A proline on an exposed loop is the landmark of this site. It is rigid and greasy, and it stands at the foot of a helical surface where small hydrophobic residues alternate with charged ones and histidines. The target is a HIT domain-containing protein from Ectothiorhodospiraceae, and the binder is a small protein built from three helices.

Target sequence: MAVFELDERLEADSVAVGTRDGCLVRLFRDAHYPWLLVIPAMGCFREWWELTPGQRMAVDGVLAECARVLSVLPGVEKTNLATLGNLVPQLHWHVVGRRAGDPAWPGPVWGHGDPQPYAPEEQADLVAHLRHALDLHAVDEAESGYVR

Starting binder: RLSLVERLLSKKYFKYLLKELKEARKSGDEDKARFYERYLRARREFRRSSRSRRSRSSGGSSRRRRI

Predicted starting complex, target first:
Amino acid sequence: MAVFELDERLEADSVAVGTRDGCLVRLFRDAHYPWLLVIPAMGCFREWWELTPGQRMAVDGVLAECARVLSVLPGVEKTNLATLGNLVPQLHWHVVGRRAGDPAWPGPVWGHGDPQPYAPEEQADLVAHLRHALDLHAVDEAESGYVR
Amino acid sequence: RLSLVERLLSKKYFKYLLKELKEARKSGDEDKARFYERYLRARREFRRSSRSRRSRSSGGSSRRRRI
């Protein structure tokens, strides 16, 4: 029986923020942009059309809330929403806060430059803020992301 | 220059959030008002966590044991 398991690259490139409505929400490890990943964990999916209408509605709600929270962060002027999957086929969305003059502006952030890690205390503080602002359930210390 | 977290804690950003909340309440936009109320609550919890980290540096332990 297939059990959801977070792809190791998504796990390596991000830190857990929390969960809601069957989705994992993670902060991508690049301090240039406030950048969230949303991964539906209620099954094993590659493409958004594999989700049922009810599952897509749940994902949509999480994506909208992520975009709204990012939109009011200091300096954010616009949000970008995308799902790609060319390198990591496990279905996931990017929700990215953007502003004029950010490093990739006006282009997409994917493939632009090298990520800049957060300082550890800054990362922890931002994660805690986002978890509360998004009303997420906390993830246990393991960060393994397994949902059984 | 300032990190995102430092800007989240700034007085300038706090005033911005309060202004948005006041405008949402004035216009009767209850969904927007609830959003900013939650966001302000998240910021308040974050500030409490920061204070807690600083206060844990208190020195001596008192011994009442008895326990």
């Amino acid at each position: 029986m297939a059990v959801f398991e977070l792809d190791e690259r998504l796990e390596a490139d991000s830190v857990a923020v929390g969960t809601r409505d069957g989705c994992l929400v993670r902060l991508f490890r690049d301090a240039h942009y406030p950048w969230l990943l949303v991964i539906p964990a209620m099954g094993c999916f590659r493409e958004w059309w594999e989700l049922t209408p009810g599952q897509r509605m749940a994902v949509d709600g999480v994506l909208a809330e992520c975009a709204r929270v990012l939109s009011v962060l200091p300096g954010v002027e616009k949000t970008n929403l995308a799902t790609l999957g060319n390198l990591v086929p496990q279905l996931h969305w990017h929700v990215v806060g953007r502003r004029a003059g950010d490093p990739a502006w006006p282009g997409p952030v994917w493939g632009h430059g090298d990520p800049q890690p957060y300082a550890p205390e800054e990362q922890a503080d931002l994660v805690a803020h986002l978890r509360h602002a998004l009303d997420l359930h906390a993830v246990d210390e393991a960060e393994s992301g397994y949902v059984r | 220059r300032l990190s995102l977290v430092e800007r989240l804690l700034s007085k300038k950003y706090f005033k911005y959030l309060l202004k948005e909340l006041k405008e949402a309440r004035k216009s009767g936009d209850e969904d927007k008002a609830r959003f900013y109320e939650r966001y302000l609550r998240a910021r308040r919890e974050f500030r409490r966590s920061s204070r807690s980290r600083r206060s844990r540096s208190s020195g001596g332990s008192s011994r009442r044991r008895r326990i």

The proline is Pro74. With the target's Leu73, Val69, Val72, Leu126 and Ala133 it forms the nonpolar part of the site. Around it lie the acidic Glu65, Glu121, Glu122 and Asp125, the basic Arg68, and the histidines His129 and His132.

The binder's first helix sets Leu4, Val5, Arg7 and Leu8 near Pro74 and Leu126. Tyr13, on the second, reaches Val72. The third runs along the target's helices, with Asp31 and Arg38 pairing with Arg68 and Glu65, Phe35 and Tyr39 covering the valines, and Arg53 pairing with Asp125. All structures and binding effects described here are computed from models, and no experiment has yet tested them.

## Step 1: Y39Q/F46L/S49R

All three changes fall on the binder's third helix. Tyr39 lies against the target's Val69, Val72, His129 and Ala133 and hydrogen-bonds to His129. Phe46 rests on Asp125, and Ser49 has no steady partner. For the binder carrying Y39Q/F46L/S49R, the association with the target is predicted to be disfavored relative to the working design, which stays as it is. The model gives no dependable placement for the new side chains. Losing two aromatic rings may cost contact area, but the trio cannot be untangled here.

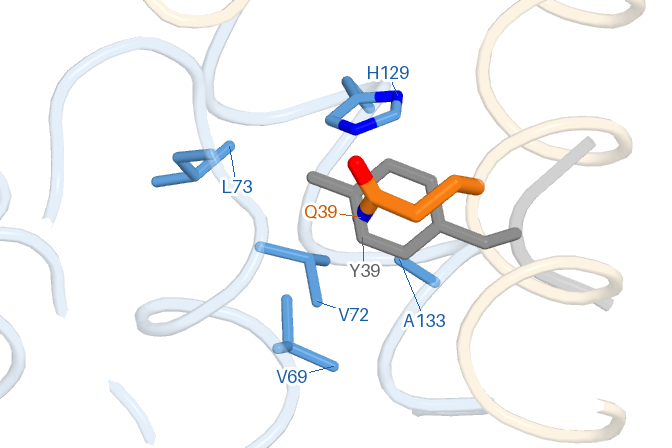
Y39Q laid onto the earlier design's pose, with the old side chain gray, the new one orange and the target's Val69, Val72, Leu73, His129 and Ala133 blue. In every panel, a dashed line is a polar contact in that particular model; only those that persist from model to model count as bonds in the text.

## Step 2: E45L

Glu45, on the third helix, only grazes the target's His132. The change replaces its negative charge with a greasy side chain. Introduced into this binder, E45L is predicted to be a large setback for binding, and the working design is kept. The variant's pose is unreliable, so no new contacts can be read from it. So slight a contact does not explain so large a loss; the missing charge near His132 is only a possible factor.

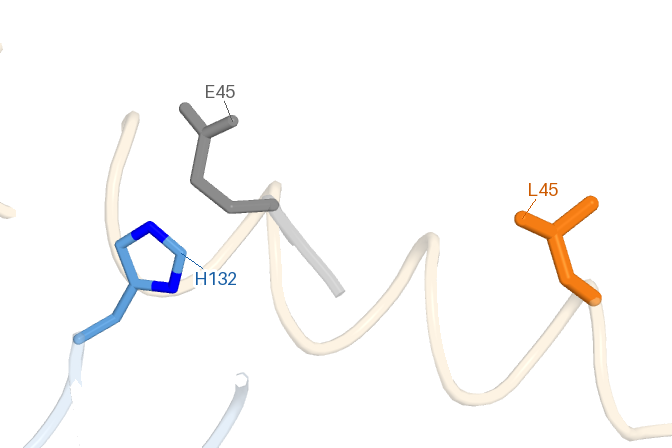
E45L laid onto the earlier design's pose, beside the target's His132.

## Step 3: R7I/L8K/F35I

Arg7 lies on Pro74 and hydrogen-bonds to that residue's backbone, while its neighbor Leu8 covers Leu73, Pro74 and His129. Across the interface, Phe35 rests on Arg68, Val69 and Val72. Against the target, the R7I/L8K/F35I variant is predicted to perform worse than the working design, which is retained. None of the replacements settles into a trustworthy position. L8K puts a charge where leucine met a largely nonpolar surface, a likely cost, though the other two changes may share the blame.

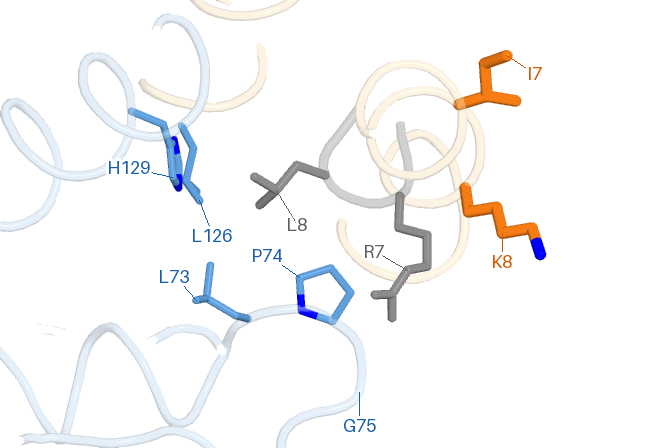
R7I and L8K laid onto the earlier design's pose, near the target's Leu73, Pro74, Gly75, Leu126 and His129.

## Step 4: F35E

Here Phe35 changes alone, from an aromatic ring against Arg68, Val69 and Val72 to an acid. For the binder carrying F35E, the association with the target is predicted to be on par with the working design, so the change is not carried forward. Glu35 forms a salt bridge with Arg68 but also sits near the like-charged Glu65. Meanwhile Asp31 loses its own bridge to Arg68, Arg7 its backbone hydrogen bond to Pro74, and Leu8 its contact with Leu73; Arg38 gains contact with Ala133. The new attraction probably offsets the lost packing.

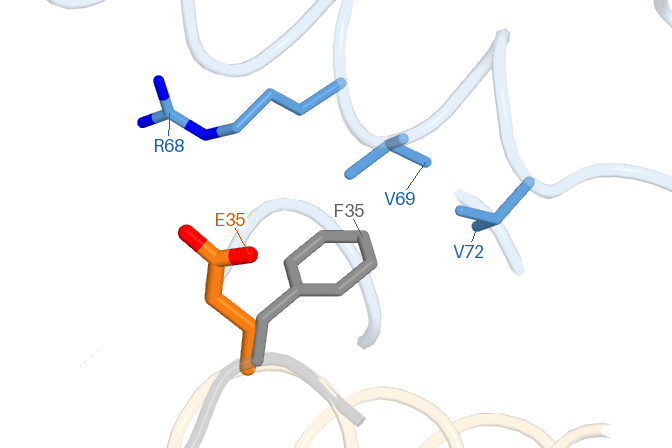
F35E near the target's Arg68, Val69 and Val72.

## Step 5: Y39K/E45D

Tyr39, with its valine, alanine and histidine contacts, becomes a lysine, and Glu45, at the edge of His132, becomes the shorter aspartate. Introduced into this binder, Y39K/E45D is predicted to be a setback for binding, and the working design does not change. The modeled pose is too uncertain to assign new contacts. A positive charge over Val69, Val72 and Ala133 is a plausible problem, but E45D arrives with it and its share is unknown.

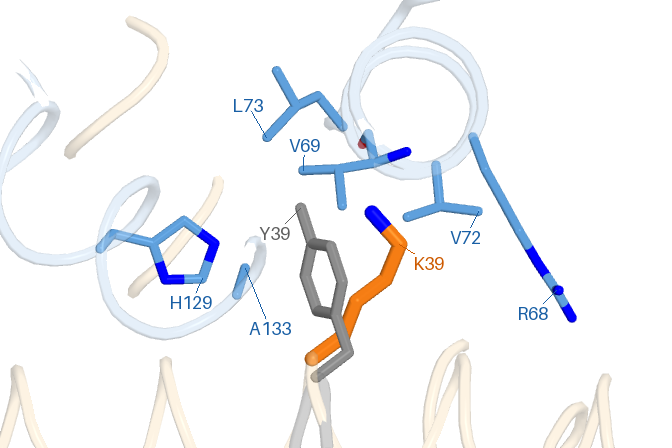
Y39K laid onto the earlier design's pose, near the target's Arg68, Val69, Val72, Leu73, His129 and Ala133.

## Step 6: K12E

Lys12 sits on the second helix without a steady target contact, and the change reverses its charge. Against the target, the K12E variant is predicted to perform on par with the working design, which remains in place. Glu12 finds no steady partner either. The simplest inference is that this position lies too far from the target for its charge to matter much.

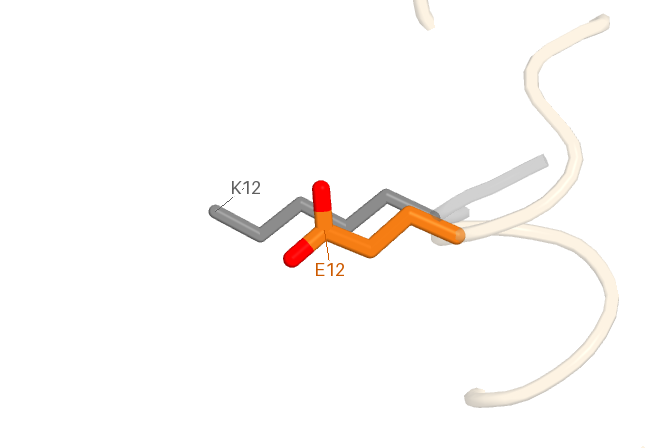
K12E on the binder's second helix, with no target residue close enough to be drawn.

## Step 7: V5H/Y39H

Two histidines enter. Val5 lies against Glu122, Asp125 and Leu126; Tyr39 covers Val69, Val72, His129 and Ala133 and hydrogen-bonds to His129. For the binder carrying V5H/Y39H, the association with the target is predicted to be on par with the working design, and neither change is adopted. His5 gives up Leu126 but gains a hydrogen bond to Asp125. His39 keeps the valines and Ala133 but loses His129. Elsewhere Leu8 leaves Leu73, Tyr13 no longer rests on Val72, and Arg1 comes near the like-charged Arg99. Gains and losses seem to cancel.

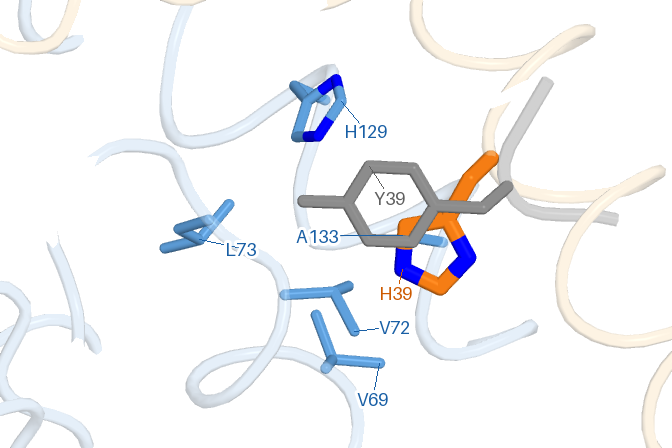
Y39H near the target's Val69, Val72, Leu73, His129 and Ala133.

## Step 8: Y13W

Tyr13, on the second helix, lies against Val72 and Pro74 and hydrogen-bonds to the backbone of Val72. Tryptophan is a larger aromatic. Introduced into this binder, Y13W is predicted to be a neutral change for binding, so Tyr13 stays. Trp13 keeps every one of those contacts and adds Leu73, while Tyr39 gains a hydrogen bond to the backbone of Val69. On the first helix, however, Val5 loses Leu126, Arg7 its bond to Pro74 and Leu8 its hold on Leu73. The broader ring probably gains about what its neighbors give up.

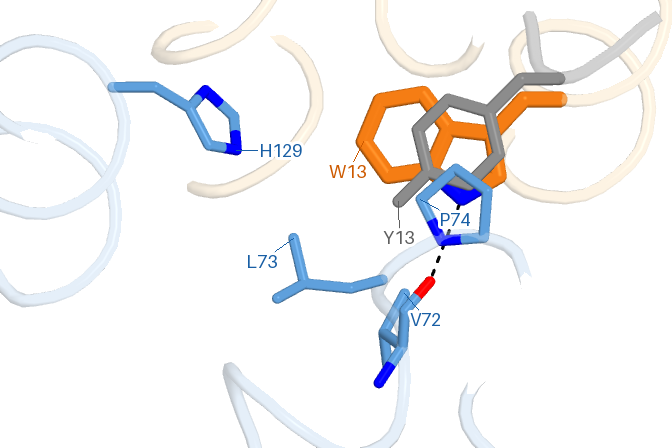
Y13W near the target's Val72, Leu73, Pro74 and His129.

## Step 9: A42N/E45N

Ala42 fits against His132 and Ala133, and Glu45 brushes His132. Both become asparagine, which is polar but uncharged. Against the target, the A42N/E45N variant is predicted to perform worse than the working design, which carries on unaltered. Neither asparagine is placed with confidence. A bulkier, polar group may suit the spot beside Ala133 less well than a small methyl, though the loss of Glu45's charge could matter as much.

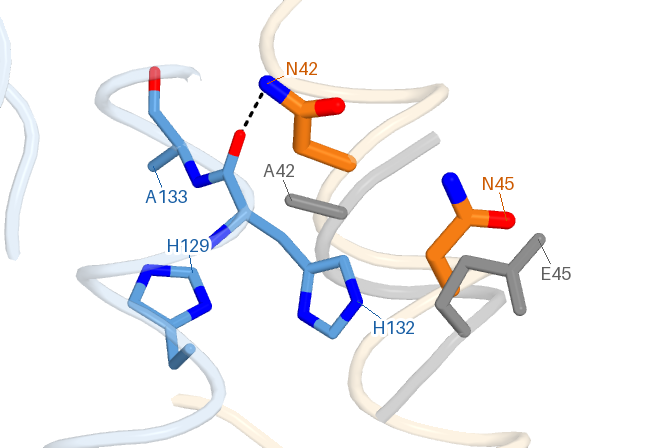
A42N and E45N near the target's His129, His132 and Ala133.

## Step 10: Y13N/F35Y

Tyr13, on Val72 and Pro74, becomes a small polar asparagine, and Phe35, on Arg68, Val69 and Val72, gains a hydroxyl. For the binder carrying Y13N/F35Y, the association with the target is predicted to be disfavored relative to the working design, which is kept. The model does not fix either side chain reliably. Asparagine has no ring to spread over Val72 and Pro74, a likely part of the loss, but the contribution of F35Y is not separated.

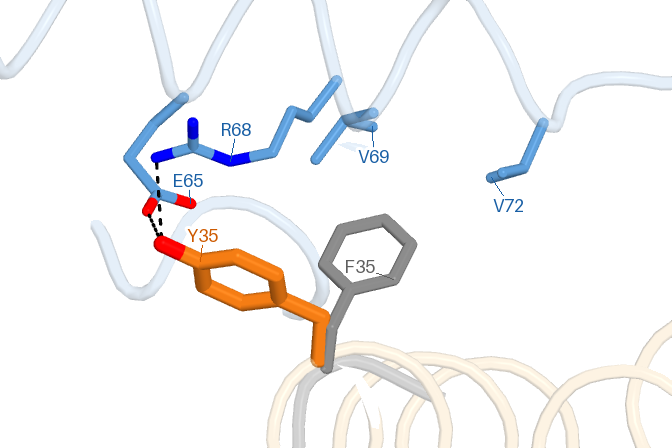
F35Y near the target's Glu65, Arg68, Val69 and Val72.

## Step 11: F35Y/Y39R

F35Y returns, now beside a change of Tyr39 to arginine. The two old rings together cover Val69 and Val72, with Tyr39 also reaching His129 and Ala133. Introduced into this binder, F35Y/Y39R is predicted to be a large setback for binding, and the working design holds. No new contact can be assigned with confidence. Arginine sets a positive charge against a mostly nonpolar patch, which may weigh heavily, although the pair is not resolved into its parts.

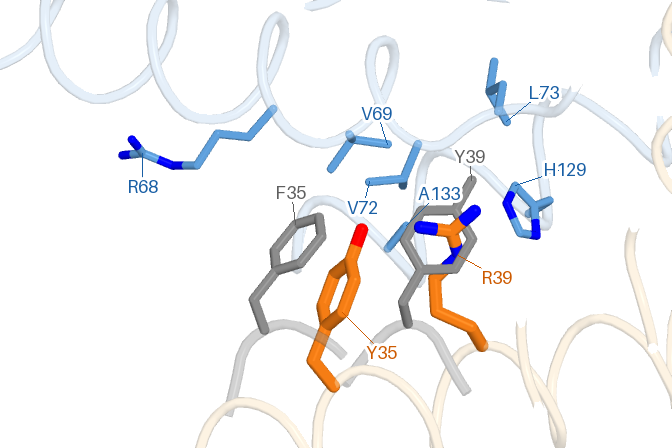
F35Y and Y39R near the target's Arg68, Val69, Val72, Leu73, His129 and Ala133.

## Step 12: L4V/L8Y/Y39W

On the first helix, Leu4 covers Leu73, Pro74 and Leu126, and Leu8 covers Leu73, Pro74 and His129. They become valine and tyrosine, while Tyr39 becomes tryptophan. Against the target, the L4V/L8Y/Y39W variant is predicted to perform much worse than the working design, which is unchanged. The model finds no dependable arrangement for the three. Several sizes change at once in a closely packed region, so a poor fit is plausible, but no single change can be blamed.

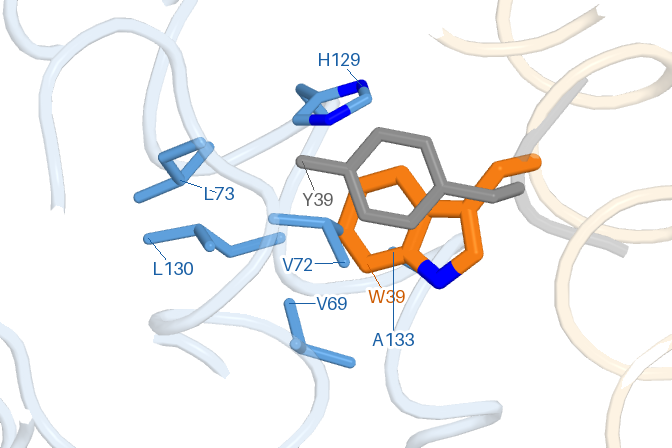
Y39W laid onto the earlier design's pose, near the target's Val69, Val72, Leu73, His129, Leu130 and Ala133.

## Step 13: L8M/Y13W

Y13W returns, paired with L8M. Leu8 touches Leu73, Pro74 and His129; Tyr13 holds Val72 and Pro74. For the binder carrying L8M/Y13W, the association with the target is predicted to be strongly favored over the working design, and both changes are carried forward. Met8 keeps the leucine's contacts and adds Leu126, while Trp13 again adds Leu73. Ser3 gains a hydrogen bond to Glu122 and Phe35 touches Glu65, although Val5 and Arg7 lose contacts and Glu6 nears the like-charged Glu122. Since Y13W alone is neutral, the gain depends on L8M, perhaps because flexible methionine fits beside the larger ring. L8M alone is untested.

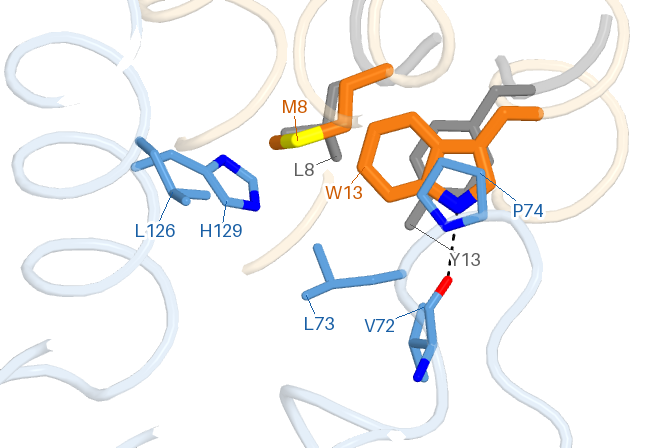
L8M and Y13W near the target's Val72, Leu73, Pro74, Leu126 and His129.

## Step 14: L4H/V5I/R38E

Leu4 still covers Leu73, Pro74 and Leu126, and Val5 now touches Glu122. Arg38 forms a salt bridge with Glu65, hydrogen-bonds to the backbone of Ala133 and lies against Ala133 and Asp135, with Arg68 nearby. Introduced into this binder, L4H/V5I/R38E is predicted to be a large setback for binding, so the working design stands. The variant's pose is not dependable. R38E would swap an attraction to Glu65 for a repulsion, a likely contributor, though the first-helix changes come with it.

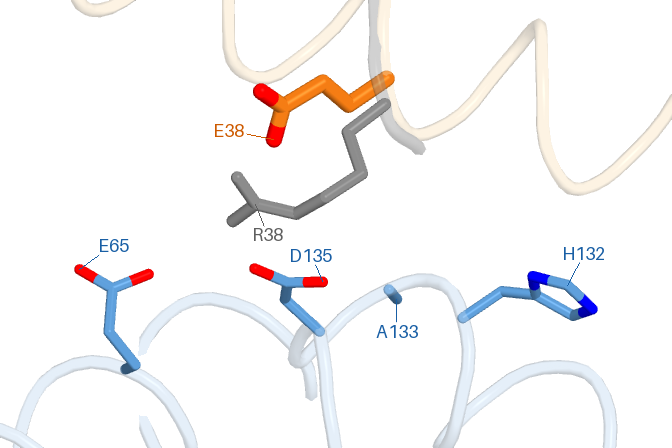
R38E near the target's Glu65, His132, Ala133 and Asp135.

## Step 15: Y39Q

Y39Q now comes alone, in a binder that carries Met8 and Trp13. Tyr39 lies against Val69, Val72, His129 and Ala133 and hydrogen-bonds to the backbone of Val69. Against the target, the Y39Q variant is predicted to perform better than the working design, and Gln39 is carried forward. It keeps Ala133 and hydrogen-bonds to that residue's backbone, but leaves the valines and His129. Trp13 now reaches His129, and Tyr16 reaches Val72. A smaller, uncharged polar side chain may leave room for these neighbors.

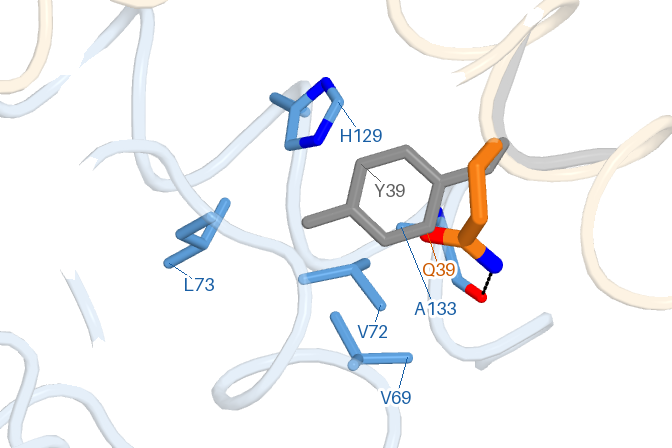
Y39Q near the target's Val69, Val72, Leu73, His129 and Ala133.

## Step 16: R7M/Y36F/F46L

Arg7 lies on Pro74, Tyr36 on Val72, and Phe46 on Asp125 and His129. For the binder carrying R7M/Y36F/F46L, the association with the target is predicted to be favored over the working design, which takes up all three changes. Met7 stays on Pro74 and Phe36 on Val72, while Leu46 keeps Asp125 but leaves His129. Leu4 gains a hydrogen bond from its backbone to Glu122, Val5 regains Asp125 and Leu126, and Glu6 moves clear of Glu122. Less polar side chains plausibly suit Pro74 and Val72, but the three effects are not separated.

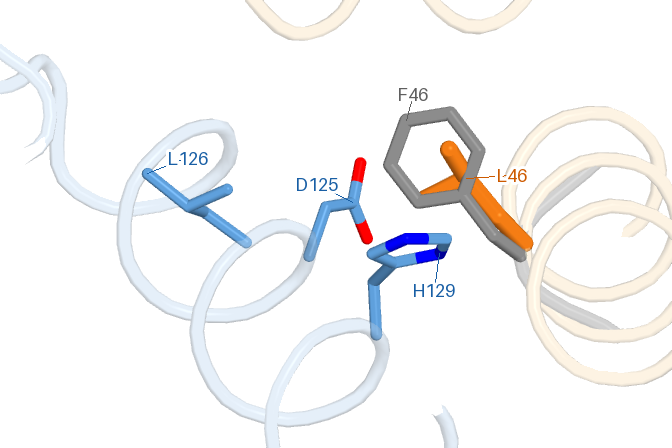
F46L near the target's Asp125, Leu126 and His129.

## Step 17: D31E/S49R/S57A

Asp31 forms a salt bridge with Arg68; Ser49 and Ser57 have no steady contact. Introduced into this binder, D31E/S49R/S57A is predicted to be a neutral change for binding, and the working design is kept. Glu31 preserves the bridge, Arg49 forms a new one with Asp125 and touches Ala128, and Ala57 remains without a contact. Arg38 also moves away from the like-charged Arg68. The new bridge may add little because Arg53 already serves Asp125.

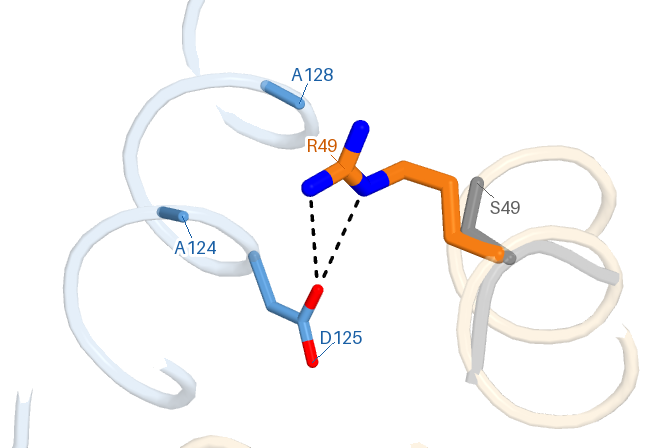
S49R near the target's Ala124, Asp125 and Ala128.

## Step 18: L4P/L46I

Leu4 covers Leu73, Pro74 and Leu126, and its backbone hydrogen-bonds to Glu122. Leu46 rests on Asp125. Against the target, the L4P/L46I variant is predicted to perform much worse than the working design, which is retained. Pro4 has only a marginal touch on Glu122, Ile46 shifts to His129, and Ala42 loses the hydrogen bond from its backbone to His129. The loss of leucine's nonpolar contacts probably matters, though L46I is not tested apart.

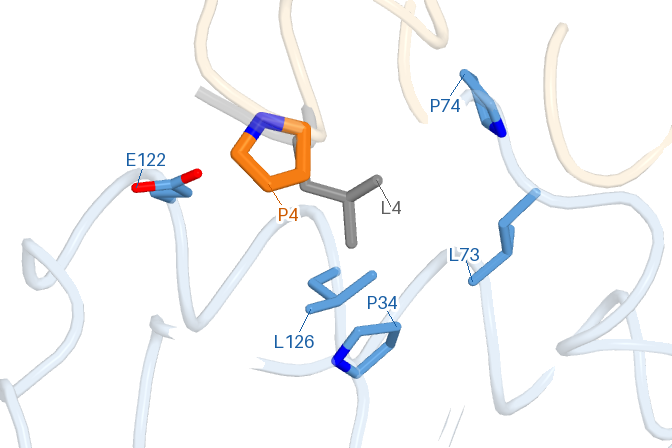
L4P near the target's Pro34, Leu73, Pro74, Glu122 and Leu126.

## Step 19: Y16M/K26E

Tyr16 lies against Val72, and Lys26, also on the second helix, has no steady contact. For the binder carrying Y16M/K26E, the association with the target is predicted to be on par with the working design, and neither change is kept. Met16 hardly reaches Val72, and Glu26 still meets nothing steadily. Tyr16's single contact may be a minor one, while Lys26 appears to lie outside the interface.

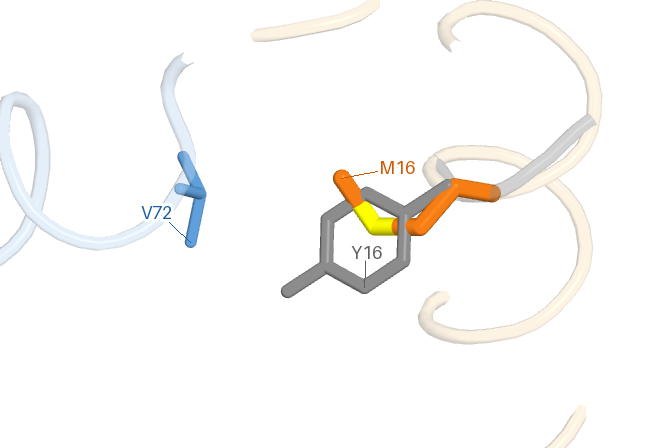
Y16M near the target's Val72.

## The resulting binder

The best design overall is the one reached at step 16. It carries R7M, L8M, Y13W, Y36F, Y39Q and F46L, and its predicted binding is far better than that of the starting binder.

RLSLVEMMLSKKWFKYLLKELKEARKSGDEDKARFFERQLRARRELRRSSRSRRSRSSGGSSRRRRI

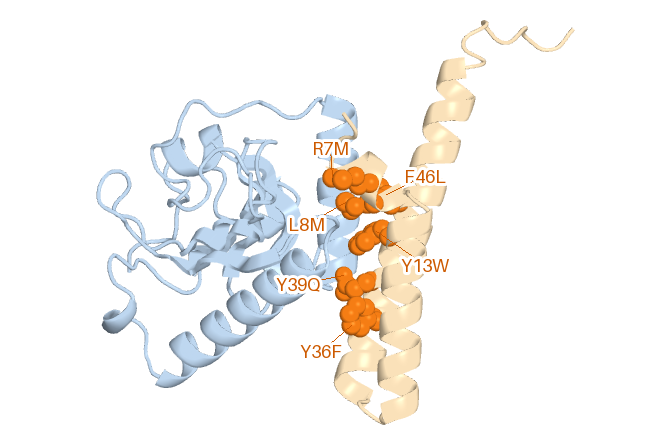
The whole complex, with the target pale blue, the binder pale orange and the side chains that differ from the start shown as orange spheres.

## What this target wants

The predictions favor a nonpolar first helix over Leu73, Pro74 and Leu126. Leucine at position 4 and methionine at 8 serve it well, with methionine at 7 on Pro74. Every replacement of Leu4 accompanies a large predicted loss, though always in company. Position 13 favors a broad aromatic that holds the backbone of Val72, and tryptophan pays off there only alongside Met8.

On the third helix, Phe35 suits the valines beside Arg68, although glutamate matches it in the starting binder. Position 39 depends on its surroundings: glutamine helps once Met8 and Trp13 are present, while lysine and arginine appear only in weaker variants. Charges are best matched, with an acid at 31 for Arg68, and arginines at 38 for Glu65 and at 53 for Glu121 and Asp125. Glu45 is best left alone, since leucine there is costly by itself, for reasons the contacts do not show.

The predictions advise against charge over the nonpolar patch, proline at position 4, and effort spent on positions such as 12 that never reach the target.